# A nanobody against archaeal translation initiation factor 1A

Our target is translation initiation factor 1A from Archaea: MPKKKYKSHEVIEIKDVRVPIEGEVLGVVERMVGNDKLVVNCTDGKTRLARIRGKFKKKVWIRNGDIVLVAPWDFQDDRADIVWRYNEGEVKWLKSRGYLSGLNV

Our starting binder is a nanobody: EVQLVESGGGLVQPGGSLRLSCVGSGRLTEDYITGWYRQAPGQEPEFLARILSEENIYYADSVKGRFTISRDLAKSTVYLQMDYLKPEDTAVYYCNARRLFTGEEAWGQGTQVTVSS

Predicted structure:
């Protein structure tokens, strides 16, 4: 969760929007398919069947059109795990920085 | 909040092997993405590997085939087996844990690996 505060005496203002690291990719949820699986259209041009892991099935509500961060399976690249869901402010930030290029969002 | 402690670094000859361990003070559950990075002097940090589950393990191209990540959830430990070590692998190695869907992230203090004859 990004810290929403400013520490002027340290001259450090951090806007902690999580961005992809190696092995992660952004995408838009196209549709839900069953209990814990989602079809995600990713910024690398691939569509993946992504899952929500473990106890987070009941704690994180993801809807069609949400922007998510996924971690594709190395052996089976058309599969992924969802690792983050972005709120509206974070999506705006990502879009302004060009991270969502290639998605129709 | 989990704290991470690395061990297993040291001096090894080219072609040798080392196994790094990373123990979490709390329980590293399946809720965490755990992984390894390294940083050599004067260089940017480099991602090496992460493990999300037995089905979801990812390696950087630079180490694929030589390094193996694994974990033992019962021992709250993540491992990095490093084989066929080269002088270019000399760096401080850090483990990292990120909890799914939260901002919780932890880094270990690092363990030095030196590959030299």
């Amino acid at each position: 969760m990004p810290k929403k505060k400013y520490k002027s005496h340290e001259v450090i203002e951090i806007k902690d929007v999580r961005v992809p690291i190696e092995g992660e990719v952004l995408g838009v949820v196209e549709r839900m398919v069953g209990n814990d699986k989602l079809v995600v259209n990713c910024t690398d041009g691939k569509t993946r069947l992504a899952r929500i892991r473990g106890k987070f099935k009941k704690k994180v509500w993801i809807r069609n059109g949400d922007i998510v961060l996924v971690a594709p399976w190395d052996f089976q690249d058309d599969r992924a795990d969802i690792v983050w869901r972005y709120n509206e402010g974070e999506v705006k930030w990502l879009k302004s920085r060009g991270y969502l290029s290639g998605l129709n969002v | 909040e989990v704290q991470l402690v690395e061990s297993g670094g040291g001096l090894v000859q080219p072609g040798g092997s080392l196994r790094l361990s990373c123990v979490g003070s709390g329980r590293l559950t399946e809720d965490y993405i755990t992984g390894w990075y390294r940083q050599a002097p004067g260089q940017e940090p480099e991602f090496l590997a992460r493990i999300l589950s037995e089905e979801n393990i990812y390696y950087a191209d630079s180490v694929k085939g030589r390094f193996t990540i694994s974990r033992d959830l019962a021992k709250s430990t993540v491992y990095l087996q490093m084989d066929y070590l080269k002088p270019e692998d000399t760096a401080v190695y850090y483990c990292n844990a990120r909890r799914l869907f939260t901002g919780e992230e932890a880094w270990g203090q690092g363990t030095q690996v030196t590959v030299s004859s």

Residues are numbered sequentially along each chain, without an antibody scheme. Every structure and binding outcome we discuss comes from a model's prediction, and none has been measured.

The site spans strands of the target and the loops and helices around them. The binder's CDR1 loop meets target R53, K55 and F56. CDR2 lies against target G23, R51, D81 and the stretch from A71 to D74. CDR3 reaches a hydrophobic patch made of target F56, V60, I82, V83 and W84, and also approaches target R18, I21 and E24. Each variant is built on the best design so far and compared with it.

## CDR3 and the surface around target W84

We begin with G103Q in CDR3, which gives a predicted gain. Glycine only grazes target W84, whereas glutamine rests against it and hydrogen-bonds to the backbone of target D16. A longer side chain with a polar tip plausibly suits both jobs. Elsewhere, the backbone of binder Y59 gains a hydrogen bond to target D74. We keep G103Q.

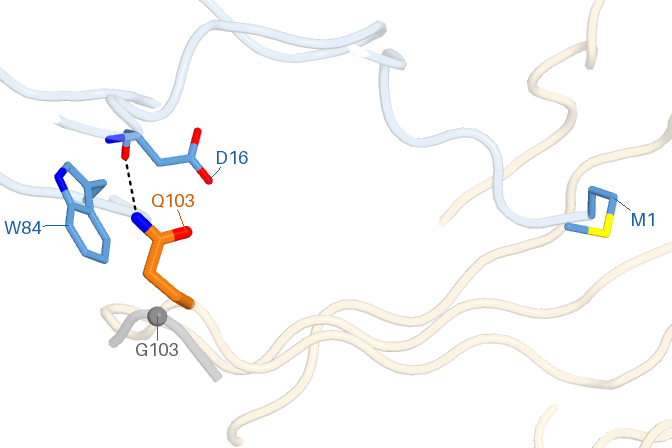
G103Q, with the old side chain in gray, the new one in orange, and target M1, D16 and W84 in blue. Only one of the repeated predictions is pictured each time, with dashes for its possible hydrogen bonds; the discussion ignores those that don't recur across predictions.

In the same loop, F101S makes the modelled interaction much weaker. Phenylalanine lies across the hydrophobic patch and pairs its backbone with target V83. Serine touches target K59 instead, and binder D31 and L100 lose contact with target F56. A small polar group probably cannot cover so much nonpolar surface, and F101 stays.

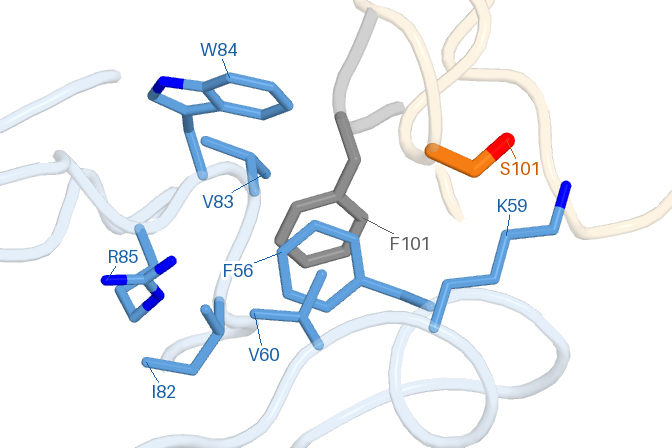
F101S among target F56, K59, V60, I82, V83 and W84.

## CDR2 near target D74 and D81, with CDR3 alongside

Combining L52N in CDR2 with T102I in CDR3 brings a predicted loss. Leucine leans on target R53 and D81, while asparagine touches target A71 and bonds to R53 through its backbone. Position 102 stays marginal either way, and binder Y58 and Y59 let go of target D74. We drop the pair without knowing which mutation is responsible.

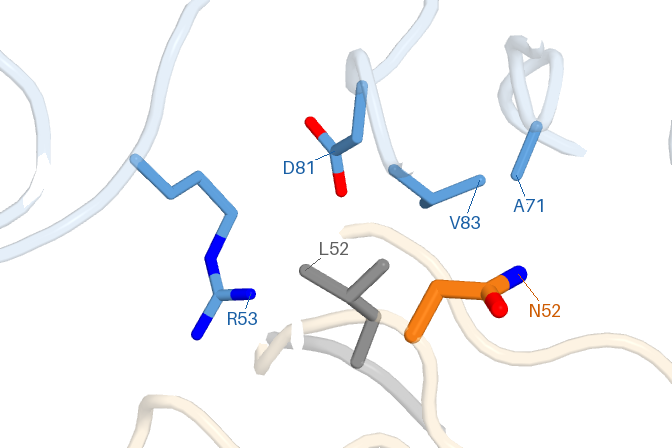
L52N beside target R53, A71, D81 and V83.

With L52Q alone, the predicted loss is large. Glutamine adds a hydrogen bond to target D81 but gives up the packing against target R53. Bonds from binder R50 to target P72 and from binder Y59 to target D74 also disappear. The new bond apparently cannot pay for the disturbance around it, so leucine remains.

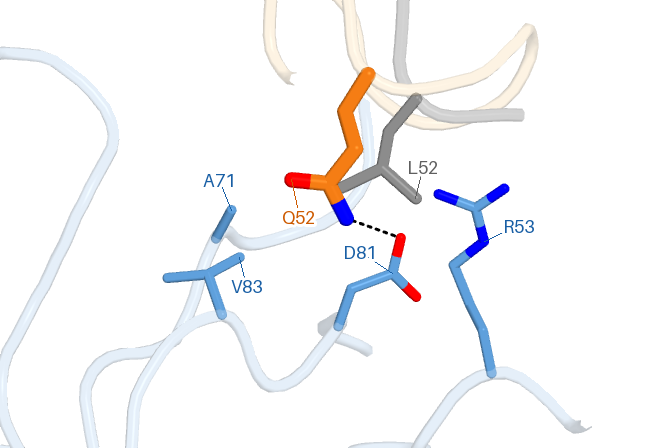
L52Q with target R53, A71, D81 and V83.

Now take I57H in CDR2 with T102S in CDR3: the modelled interaction gets stronger. Both old residues only skim the target. H57 makes a backbone-to-backbone hydrogen bond with target D74, and the S102 backbone bonds to target R18, although binder N56 loses its bond to target D81. Since the new bonds use the main chain, the benefit may lie in how the loops sit. We carry both mutations forward, unable to credit either alone.

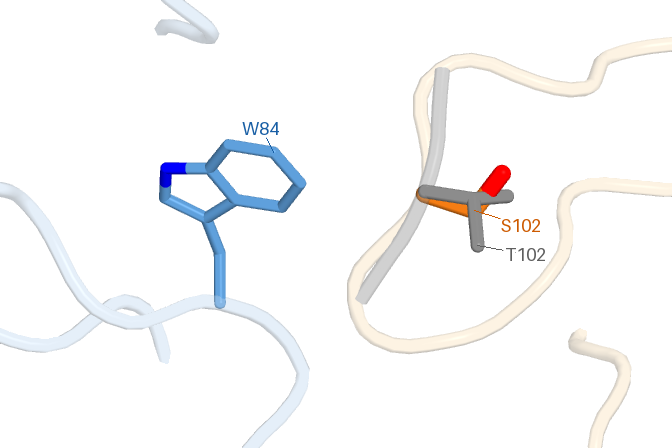
T102S next to target W84.

N56L together with L100G produces a large predicted loss. Binder N56 had bonded to the backbone of target A71 and touched target W73, while binder L100 lay against target R53, F56 and V83. The variant cannot be placed reliably on the target, so we have no new contacts to interpret, and we set it aside.

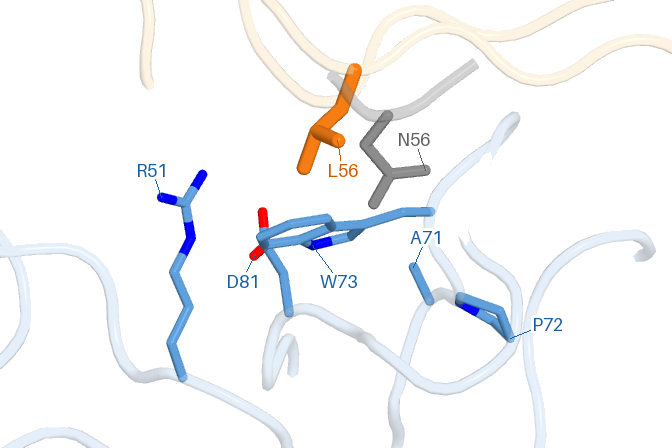
N56L with target R51, A71, P72, W73 and D81.

## Around target R53, F56 and V83

For D31F in CDR1 plus S53M in CDR2, the modelled interaction is weaker. Phenylalanine still touches target K55 and F56, but cannot reproduce aspartate's salt bridge to K55. Methionine replaces a hydrogen bond to target R51 with packing against target R51, R53 and D81. Trading polar bonds for hydrophobic bulk may suit this charged surface poorly. Neither mutation is kept.

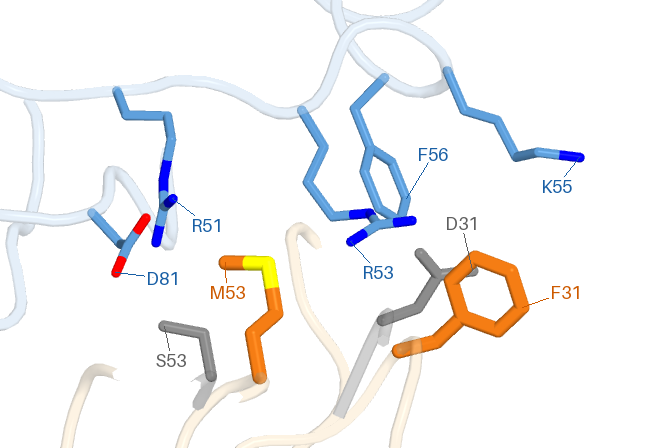
D31F and S53M near target R51, R53, K55, F56 and D81.

I33L, also in CDR1, leaves the prediction essentially unchanged. Isoleucine sits against target V83, and leucine only brushes target E24, A71 and V83. That suggests this particular packing contributes little. We stay with isoleucine.

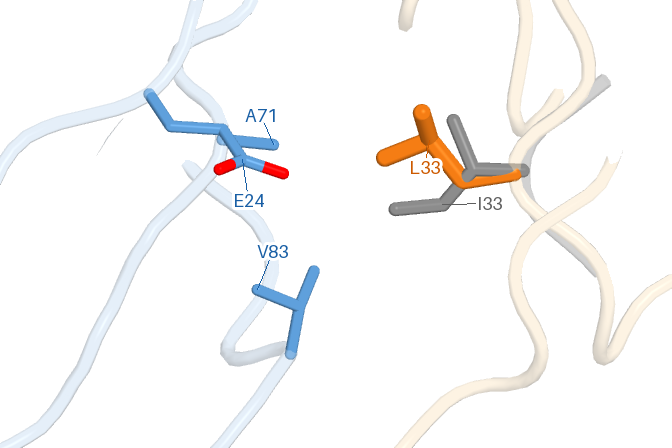
I33L facing target E24, A71 and V83.

Back in CDR3, L100D results in a predicted loss and is discarded. Aspartate keeps contact with target F56 and V83 and forms a salt bridge with target R53, but binder E30 loses its own bridge to that arginine. The bridge has merely changed hands, and placing a charge against nonpolar residues probably carries a cost.

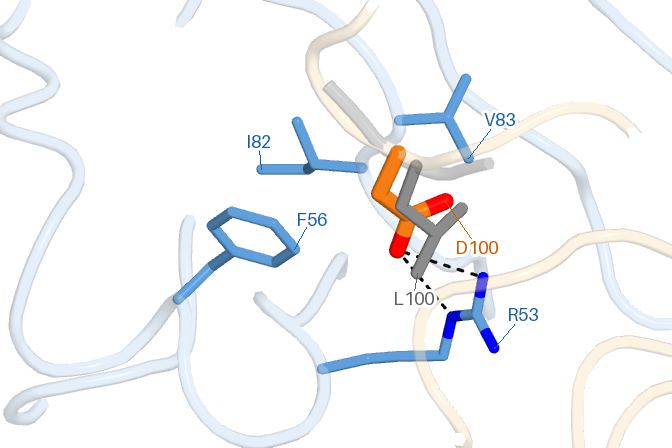
L100D beside target R53, F56, I82 and V83.

## The target loops around E22 and W73

Pairing R50Y with Y59F in CDR2 weakens the modelled interaction. Arginine hydrogen-bonds to the backbones of target G23 and P72; tyrosine keeps the G23 bond and touches target A71, but loses P72. F59 has no lasting contact, and the backbone bonds from binder positions 57 and 59 to target D74 vanish. Either mutation could be loosening this network, and we take neither.

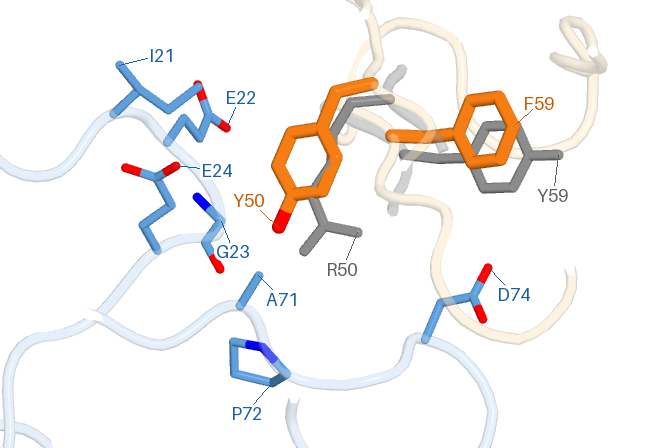
R50Y and Y59F with target E22, G23, A71, P72 and D74.

A variant carrying N56K and Y59H shows a large predicted loss. Lysine leaves target A71 and W73 to touch target G23 and form a salt bridge with target D74, while histidine loses the backbone bond to D74. Binder R50 switches to target I21 and E22, forming a salt bridge with the latter. Lysine may be too long for asparagine's place, though its effect is not isolated. We move on without the pair.

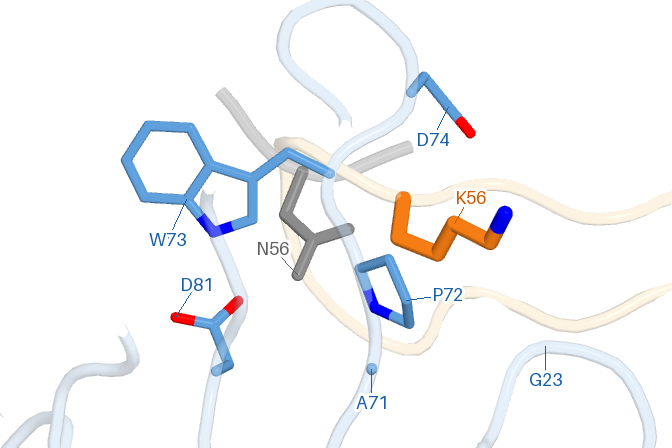
N56K among target G23, A71, W73 and D74.

In CDR3, R98N with F101M makes the modelled interaction far weaker. Arginine had touched target I21 and formed a salt bridge with target E24, despite lying near the positive target R18. Asparagine makes no stable contact. Methionine preserves much of phenylalanine's footprint, including the backbone bond, but no longer packs against target V83. Both changes could contribute, and both are dropped.

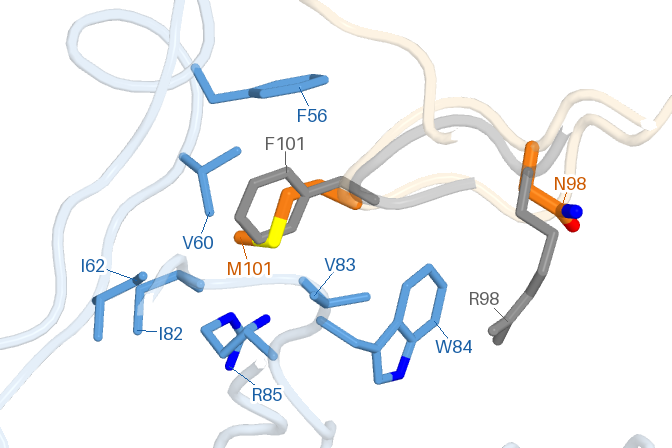
The F101M and R98N variant, with target F56, V60, I82, V83 and W84.

R98G with S102G also gives a large predicted loss. Glycine at 98 abandons target I21 and E24, and glycine at 102 loses the backbone bond to target R18. Binder Q103 loses its bond to target D16 as well. Besides removing contacts, the glycines may make CDR3 too flexible. R98 and S102 remain.

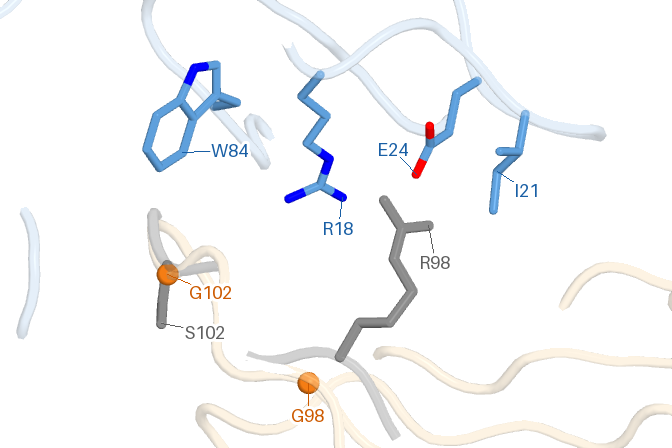
R98G and S102G near target R18, I21, E24 and W84.

Turning to E55R and N56A in CDR2, we get a predicted gain. Arginine gives up a salt bridge and puts a positive charge near target R51, but it keeps contact with target W73 and pairs its backbone with target D74. Alanine nestles against target A71, where asparagine had a hydrogen bond. Binder R50 moves from target G23 and P72 to target I21 and E22.

We saw a similar R50 switch with N56K and Y59H, so that alone is unlikely to explain the gain. Perhaps a small residue at 56 lets the loop settle better. Both mutations join the best design so far.

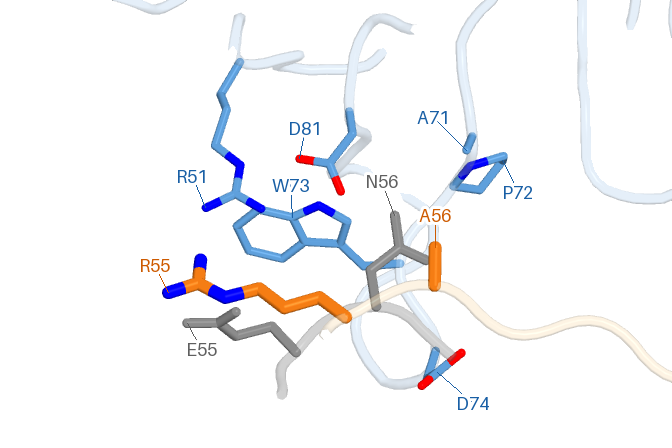
E55R and N56A with target R51, A71, W73 and D74.

From there, E54W in CDR2 with R98V in CDR3 leads to a predicted loss. In the best design so far, binder E54 forms salt bridges with target R51 and R53, whereas tryptophan finds no steady partner. Valine loses arginine's packing against target I21 and only skims target R18. Any relief of charge repulsion seems insufficient to offset these losses, and we keep neither mutation.

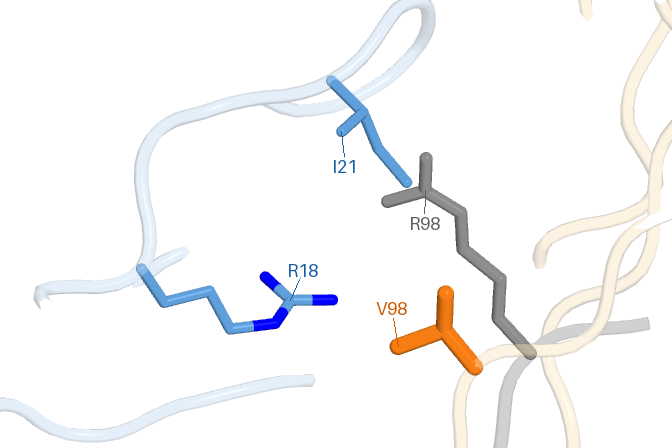
R98V beside target R18 and I21.

## Binder position 52 and the surrounding interface

L52R, on its own, leaves the modelled interaction much weaker. Leucine by now rests on target G23 and A71. Arginine retains A71 and adds hydrogen bonds involving target E22 and R53, but binder E30 loses its salt bridge to R53, and binder A56 and R98 lose their packing on target A71 and I21, respectively. The long charged side chain appears to unsettle the wider interface, so leucine stays.

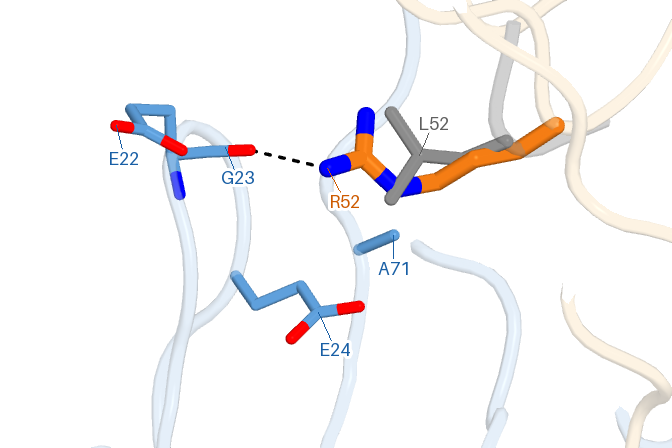
L52R against target E22, G23, E24 and A71.

L52I with S53T comes out as a predicted loss and is not adopted. Isoleucine touches target G23 and A71 just as leucine does, and threonine keeps serine's current hydrogen bond to target D81 while adding some packing. Binder I33 loses target V83, but that contact faded in I33L without a clear penalty. The contacts do not really explain this result.

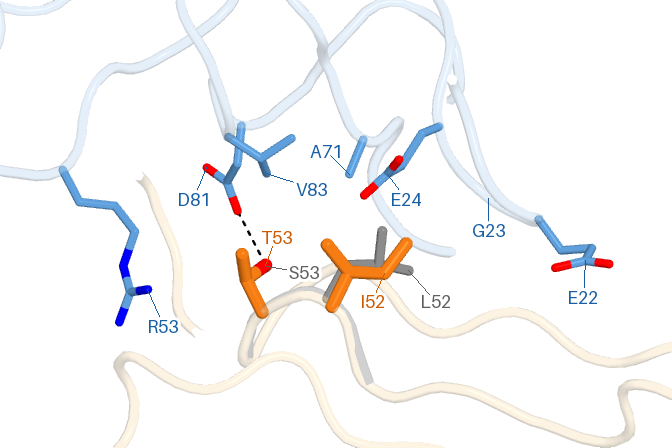
L52I and S53T with target G23, R53, A71, D81 and V83.

With L52S and F101D, the modelled interaction becomes far weaker. Serine exchanges the packing on target G23 and A71 for a backbone bond to target R53. Aspartate leaves the hydrophobic patch for a salt bridge with target K59, and the binder shifts on the target. This echoes F101S and suggests that the patch disfavors polar residues, although L52S may share the blame. We discard the pair.

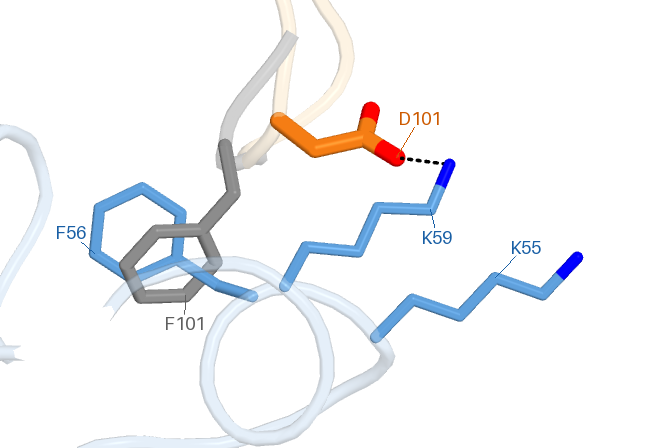
F101D near target K55, F56 and K59, with the old binder laid onto the new pose.

## The interface as a whole

The best design overall carries E55R, N56A, I57H, T102S and G103Q. It shows a large predicted gain over the start, and its interface is modelled with confidence.

Here is its sequence: EVQLVESGGGLVQPGGSLRLSCVGSGRLTEDYITGWYRQAPGQEPEFLARILSERAHYYADSVKGRFTISRDLAKSTVYLQMDYLKPEDTAVYYCNARRLFSQEEAWGQGTQVTVSS

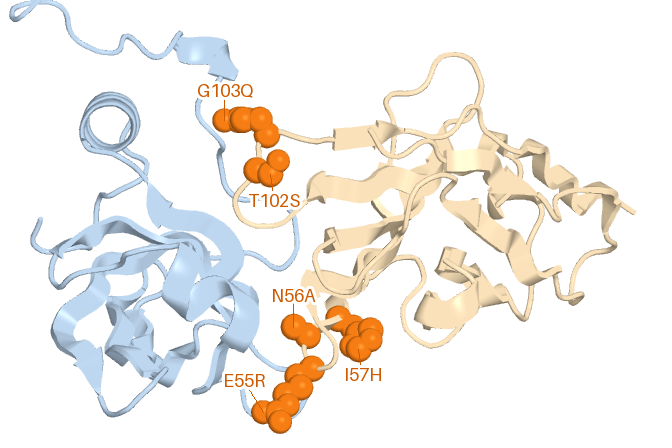
The final complex, with the target in pale blue, the binder in pale orange, and side chains that differ from the start as orange spheres.

So what does this target want from a binder? In CDR3, the predictions favor a large hydrophobic residue at 101, with phenylalanine the best of those tried, covering target F56, V60, I82, V83 and W84. They favor nonpolar leucine at binder position 100 and glutamine at 103, against target W84. Binder R98, on target I21, looks worth keeping, though it was only ever replaced alongside another mutation.

In CDR2, they favor leucine at 52 against target G23 and A71, probably for both its shape and its nonpolar character. They also favor a small alanine at binder position 56, flanked by R55 and H57 bonding to target D74. That support comes from pairs of mutations: R55 with A56, and H57 with S102. Around these sit complementary charges, with binder E30 and E54 facing target R53, E54 also reaching target R51, binder D31 facing target K55, and binder R50 facing target E22.

The predictions argue against small polar or acidic residues on the hydrophobic patch and long polar or charged residues at binder position 52. Less certainly, they disfavor bulk at 56 and added glycines in CDR3. And because several variants gain a hydrogen bond or salt bridge while their modelled interaction weakens, each new contact has to be weighed against what the rest of the interface gives up.